Q: Which surface of ZapC, the cell division protein from Shewanella woodyi, does this 71-residue minibinder cover?

Target: MVEIMLLMPKKDWQWRYSDTYGVLSVSLGSEMEFLTPYKSKSLIPDALSELEFSVEHAKFYIDFIELLSKSLTISDAMKVQLALNGTAAHFLLKPQMPKSWFFDTSSMCVYSELGKVFQLKCRGAIAQVLVVETSIQASLVMLLSNELPLNDNKSLMQFECIKVMHDRLHPLKVSRAIAAA

Starting binder: MVIGRNFTPEMKAKLRKGKAEILKNPEKYNSPSKPLFAELSNGETLKLYFEDGRIFIVDDDVKPNFVLKPD

Computed backbone of the complex, before any changes:
């Protein structure tokens, strides 16, 4: 599938908060909606009502698809899922403080930028993460792996986001598509 | 791979028919391992199943986060 045929934003796309599922969703027109994993406590107040899928959101989605194509070899379905969740994470999640204490420090310096993939390491577990927002010393990253246990009682689940200082990001060479689990 | 592309009129028609069939027989199509199959003219298939009051579209490459609207 060439990139032009991918699912692209239309004027009838709209953010909604699904009371039934307790998560943010995107109405994709008359037939379908997409469910993000993001719950009300993590979302800015505007996301809890019907909210326009704006020109700014659409531009980000399209640009992010291009960035994903450079950093990952993945299916069109996964690109769309990452871009929808990535757009939600970039614009609609509440600001977080870094939670770097879970993660091993990296001896490598990294240059974090939107759409790059790194590893997080915690208690012997390793996971891939995708940058969805970056600042001078910290980035908001989305878990690509199915799960990353943080301690005995807490795990980061696929597509959930966490903010970390850049010295917790481990470089990797991404050469394969992310397989469906 | 059907999910991830723009929705064609054929896909929309197959989704509507699949929705109607599942709503008539929800227990017949009640898990990812017991889906309704809907074939497209190009040989590709859509897989639909019913769970928790929703009709999910199954795709082997992604979690089932796409749902059909109830209307």
């Amino acid at each position: 599938m060439v990139e032009i045929m991918l699912l692209m934003p239309k004027k009838d796309w709209q953010w909604r908060y699904s009371d039934t599922y307790g998560v943010l969703s995107v109405s994709l027109g008359s037939e379908m909606e997409f469910l993000t994993p993001y719950k009300s406590k993590s979302l800015i107040p505007d996301a809890l009502s019907e909210l326009e899928f704006s020109v700014e959101h659409a531009k980000f989605y399209i640009d992010f698809i291009e960035l994903l194509s450079k950093s990952l070899t993945i299916s069109d379905a996964m690109k769309v899922q990452l871009a929808l969740n990535g757009t939600a994470a970039h614009f609609l999640l509440k600001p977080q403080m870094p939670k770097s204490w879970f993660f091993d420090t990296s001896s490598m310096c990294v240059y974090s930028e939107l759409g790059k993939v790194f590893q997080l390491k915690c208690r012997g577990a390793i996971a891939q993460v995708l940058v969805v927002e970056t600042s001078i010393q910290a980035s908001l990253v989305m878990l690509l792996s199915n799960e990353l246990p943080l301690n005995d009682n807490k795990s980061l689940m696929q597509f959930e986001c966490i903010k970390v200082m850049h010295d917790r990001l481990h470089p990797l060479k991404v050469s394969r598509a992310i397989a469906a689990a | 791979m059907v999910i991830g592309r723009n929705f064609t009129p054929e896909m929309k028609a197959k989704l509507r028919k699949g929705k109607a069939e599942i709503l008539k027989n929800p227990e017949k199509y009640n898990s990812p391992s017991k889906p309704l199959f809907a074939e497209l003219s190009n040989g590709e298939t859509l897989k639909l199943y019913f769970e928790d009051g929703r009709i999910f579209i199954v795709d082997d490459d992604v979690k089932p986060n796409f749902v059909l609207k109830p209307d």

A: It lies along an exposed strand of ZapC and reaches onto a neighbouring helix and the loop near the N-terminus. All structures and outcomes here are computed predictions, with no assay behind them.

Q: Each trial is compared with the parent, the best design so far. Is Phe7→Trp together with Lys63→His deleterious to binding?

A: Yes, the pair is predicted to be deleterious, so the parent stays. Binder Phe7, in a loop, rests against target Leu7 and Met32; tryptophan keeps Met32 but trades Leu7 for Glu31. In another binder loop, Lys63 hydrogen-bonds to target Gln158, whereas histidine loses that bond and only grazes target Gln81. Either mutation could be responsible.

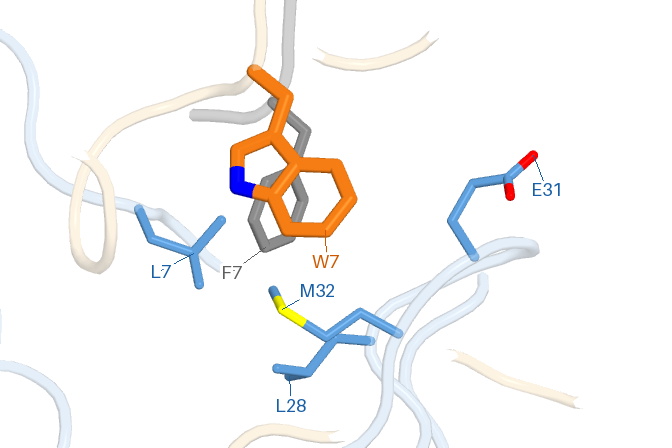
Phe7→Trp beside target Leu7, Leu28, Glu31 and Met32, with the old side chain gray, the new one orange and target residues blue. The close-ups each come from a single predicted structure, whose polar contacts are dashed; a bond that most other predictions lack is treated as absent in the text.

Q: Is Lys12→Arg with Asp71→Tyr favourable or unfavourable?

A: Unfavourable in the prediction, and neither is kept. On the binder's helix, Arg12 settles against target Glu31, which lysine only brushed, while binder Arg16 loses its packing there. The two arginines may compete for one glutamate. Binder residue 71, at the chain's end, hardly reaches target Ser30 in either form, but it cannot be cleared of blame.

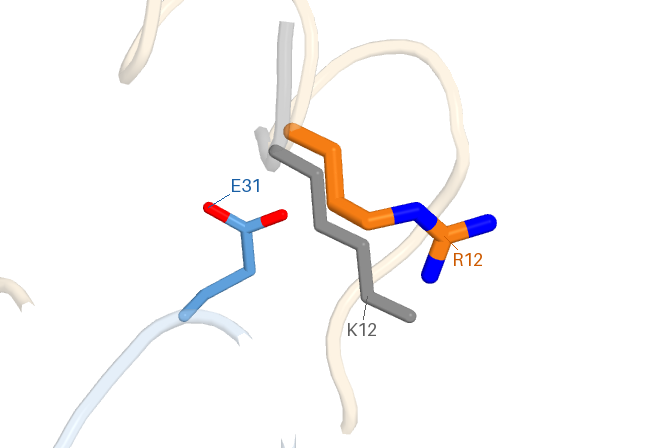
Lys12→Arg beside target Glu31.

Q: What is your verdict on Lys69→Ala: a help, a hindrance, or neither?

A: A predicted hindrance, so lysine stays. From a binder loop, Lys69 hydrogen-bonds to target Ser27 and the backbone of Gly29. Alanine keeps the backbone bond to target Glu31 and some packing, but loses both of those other bonds. They seem to be worth more than relief from the like charge of nearby target Arg16.

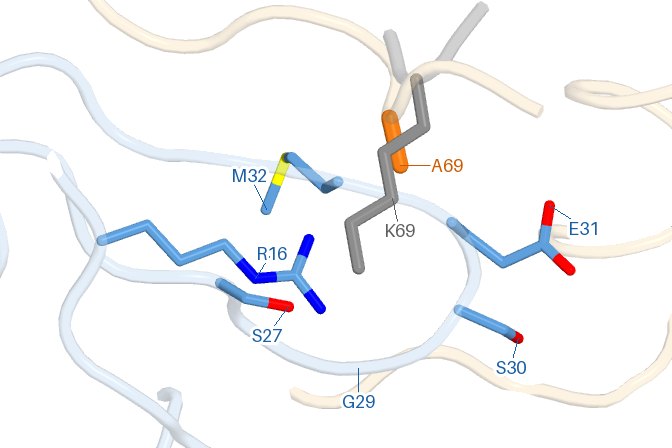
Lys69→Ala among target Arg16, Ser27, Gly29, Glu31 and Met32.

Q: Does the variant with Asn6→Asp and Asp59→Glu hold onto the target as well as before?

A: Yes, about as well in the model, and the parent is unchanged. At binder loop position 6, a hydrogen bond to target Lys10 becomes a salt bridge, and the bonds to the backbones of target Met5 and Met8 persist. Binder residue 59 only skims target Ala77 either way. An exposed salt bridge may add little, or the two mutations may offset each other.

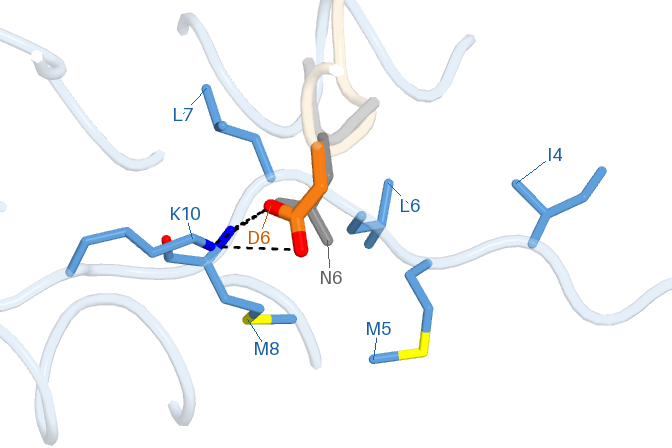
Asn6→Asp near target Met5, Met8 and Lys10.

Q: Is Arg5→Glu deleterious?

A: No, it is computed to be neutral, and it is not carried forward. Binder Arg5 makes only glancing contact with the target's N-terminal loop. Glutamate lies against target Lys10 but also near the like charge of Asp12. The binder shifts, gaining backbone bonds through its Met1 and losing packing through its Phe7 and Arg16, so gains and losses plausibly cancel.

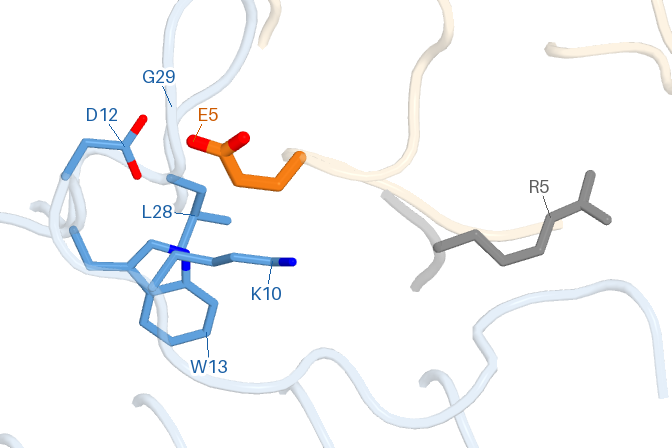
Arg5→Glu near target Lys10, Asp12 and Trp13, with the old binder laid onto the new pose.

Q: State whether Met1→Gln is favourable or unfavourable for binding.

A: Slightly favourable, as predicted, and this variant becomes the parent. The binder's first residue sits at the edge of the interface, where methionine brushes target Ser75 and glutamine brushes both Ser75 and Ala77. Such faint contacts do not really explain the gain.

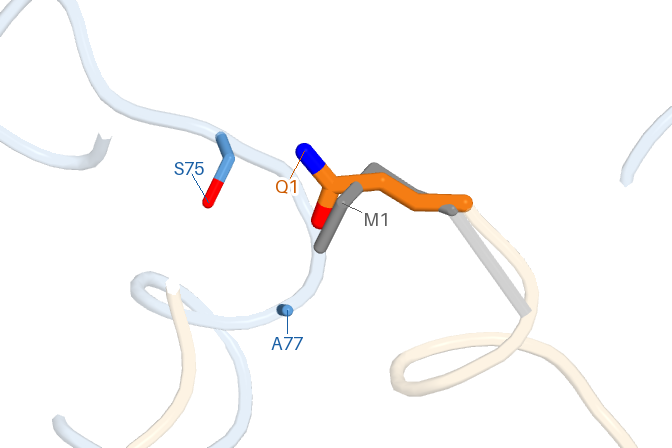
Met1→Gln beside target Ser75 and Ala77.

Q: Is Val67→Met a help, a hindrance, or neither?

A: Neither, by the prediction, so valine remains. Binder Val67 lies in a strand, bonded backbone to backbone with target Glu33, its side chain against Glu33 and Leu35. Methionine preserves all this and also reaches target Tyr21. The flexible chain appears to fit without adding much.

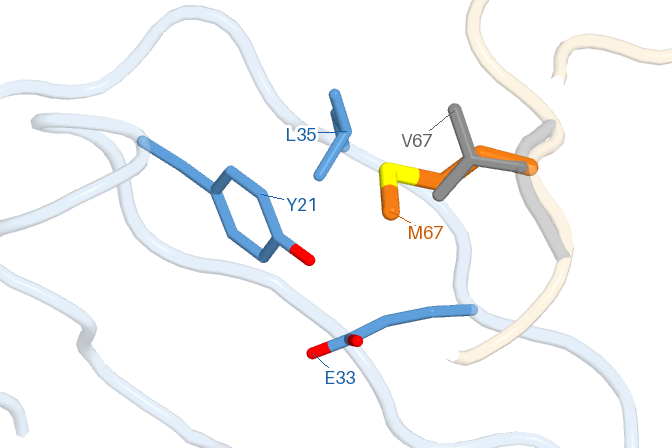
Val67→Met with target Tyr21, Glu33 and Leu35.

Q: Does the Phe7→Val variant hold on as well as its parent?

A: Yes, and it is predicted to hold on better, making it the new parent. Valine gives up the ring's packing against target Leu7 and Met32, retaining only a light touch on Met32. Elsewhere, binder Lys19 gains a salt bridge to target Glu31, and binder Val62 meets target Gln81. A smaller residue may let the binder seat more comfortably, which would also fit the earlier tryptophan result, though that trial includes a second mutation.

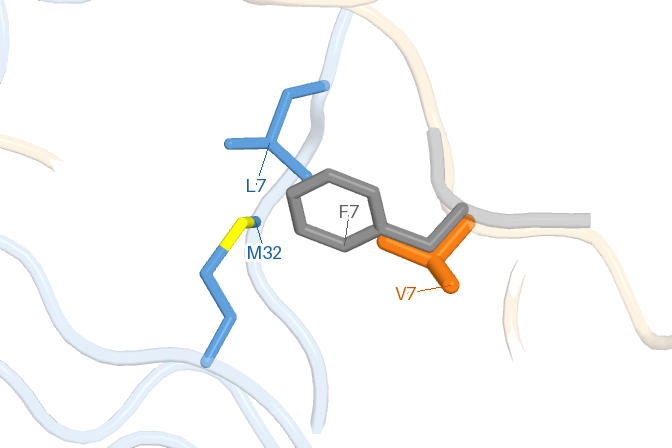
Phe7→Val beside target Leu7 and Met32.

Q: Is Ile57→Pro deleterious to binding?

A: Yes, severely so in the model, and isoleucine stays. From a binder strand, Ile57 presses against target Met32. Proline makes no lasting target contact, and binder Phe66 loses Met32 too. Since proline lacks a backbone NH and suits strands poorly, it probably distorts the binder as well as removing a hydrophobic contact.

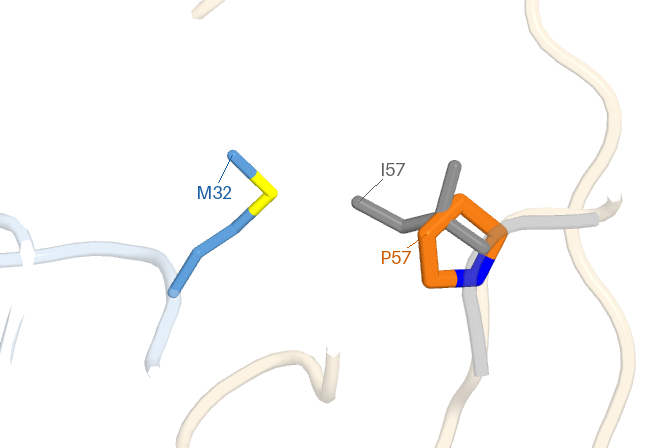
Ile57→Pro beside target Met32.

Q: Would you call Val62→Phe favourable or unfavourable?

A: Unfavourable, by the computation, and it is dropped. Both side chains reach from a binder loop to Ala77, Met78 and Gln81 on the target helix. New polar contacts appear elsewhere, but binder Ile57 loses target Met32, and binder Lys19 loses its salt bridge. The ring finds no additional partners, and its bulk may nudge the binder out of place.

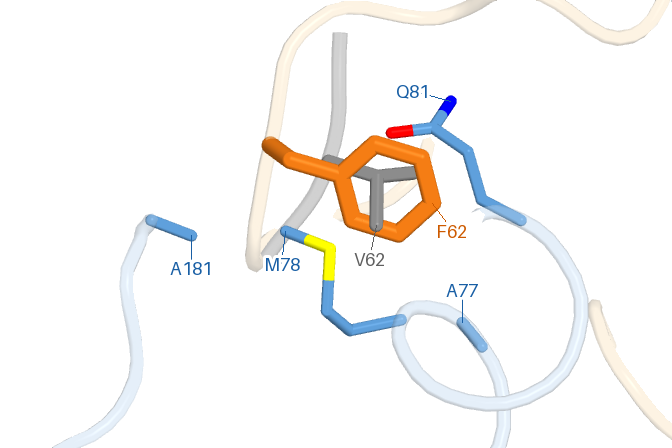
Val62→Phe with target Ala77, Met78 and Gln81.

Q: What is your verdict on Asn6→Asp combined with Arg54→Leu?

A: A slight predicted help, and both pass into the new parent. Binder Asp6 keeps the backbone bond to target Met5 and exchanges hydrogen bonds to the backbones of Leu6 and Met8 for a salt bridge with Lys10. On a binder strand, Leu54 lies against target Tyr21 as arginine did, offering the ring a nonpolar partner. Binder Arg5 also gains a salt bridge to target Asp76. Neither mutation is tested alone, so the credit belongs to the pair.

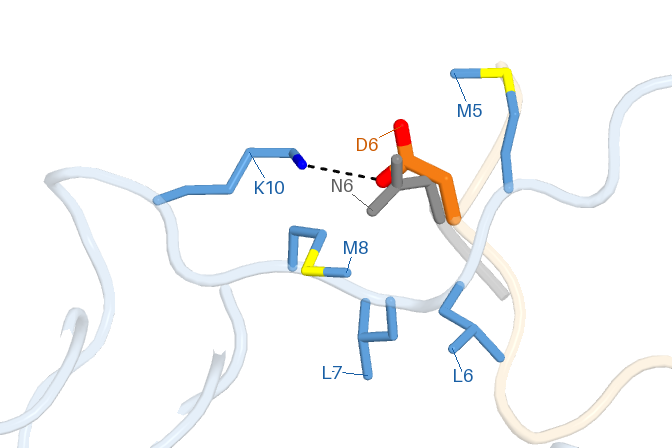
Asn6→Asp with target Met5, Leu6, Met8 and Lys10.

Q: With Lys63→Ser, does the binder hold on as well as before?

A: No, it is expected to hold on less well, so lysine is retained. Binder Lys63 lies along target Gln158 and hydrogen-bonds to it. Serine seems too short for this and scarcely reaches that surface. Contacts gained by binder Asn65 apparently do not compensate. The earlier histidine variant loses the same bond.

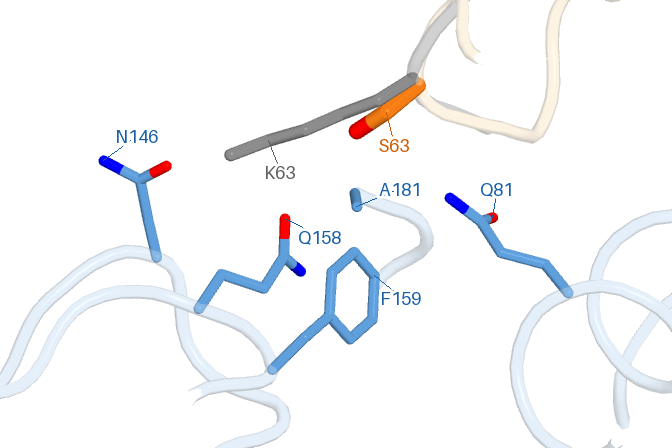
Lys63→Ser near target Gln81, Gln158 and Phe159.

Q: Is Val67→Phe deleterious?

A: Yes, the predicted loss is large, and the parent stands. Phenylalanine keeps the backbone bond to target Glu33 and the packing against Glu33 and Leu35, so its own contacts do not explain the drop. Farther off, binder Arg16 and Lys63 lose their packing against target Glu31 and Gln158, respectively. Given that methionine is tolerated here, the trouble may be a broad, rigid ring that cannot bend to fit.

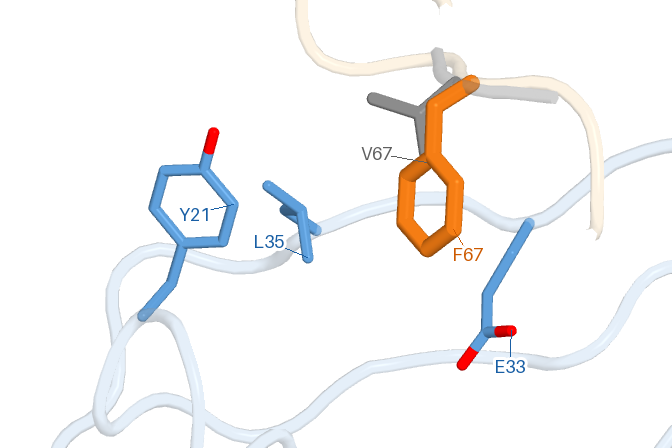
Val67→Phe with target Tyr21, Glu33 and Leu35.

Q: State whether Gly4→Phe is favourable or unfavourable.

A: Unfavourable in the model, so glycine stays. This binder loop position keeps its backbone bond to target Leu7, and the ring adds contacts with target Ile4, Leu6, Asp76, Ala77 and Val80. However, its binder neighbours lose ground: Ile3 leaves target Ala77, Arg5 loses its salt bridge, and Asp6 loses its backbone bond to target Met5. Making room for the ring probably displaces the loop.

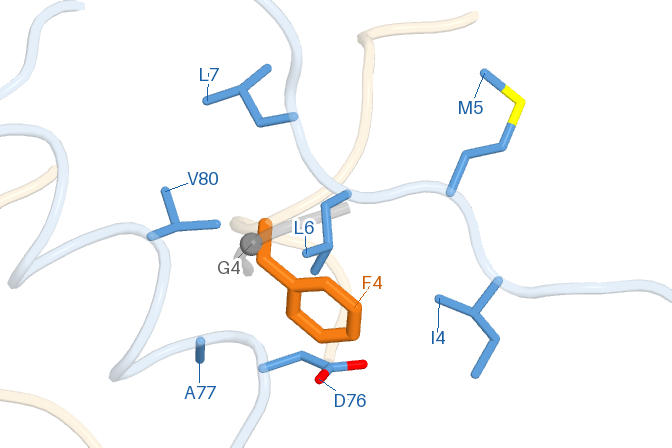
Gly4→Phe among target Ile4, Leu6, Leu7, Asp76, Ala77 and Val80.

Q: Which design ranks best overall?

A: The one carrying Met1→Gln, Asn6→Asp, Phe7→Val and Arg54→Leu. It ranks far above the start, and its interface is predicted with moderate confidence.

Its sequence is: QVIGRDVTPEMKAKLRKGKAEILKNPEKYNSPSKPLFAELSNGETLKLYFEDGLIFIVDDDVKPNFVLKPD

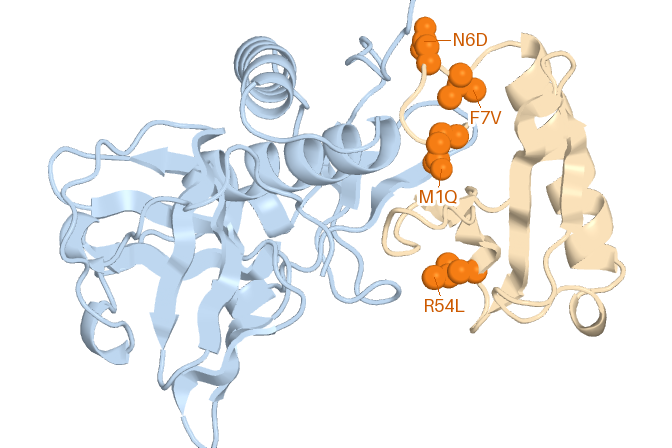
The whole final complex, with the target pale blue, the binder pale orange and side chains that differ from the start as orange spheres.

Q: What does this target want from a binder?

A: The predictions favour backbone pairing, with binder Asn65, Val67 and Lys69 bonded to target Leu35, Glu33 and Glu31, and binder Gly4 and Asp6 to the target's N-terminal loop. Hydrophobic side chains fill in around these bonds. Binder Val7, Leu15 and Ile57 gather on target Met32, binder Phe66 meets target Leu28, Phe34, Val80 and Leu84, and binder Val62 rests on the target helix.

They also favour long polar side chains at binder positions 63 and 69, where lysines reach target Gln158 and Ser27. In the best design, binder Arg5, Asp6 and Arg16 meet opposite charges at target Asp76, Lys10 and Glu31.

They disfavour proline in the binder strand at 57, shortening either of those lysines, and aromatic rings at binder positions 4, 7, 62 and 67. At those four positions, glycine at 4 and valine at the others are predicted to serve better, even where a ring touches more of the target.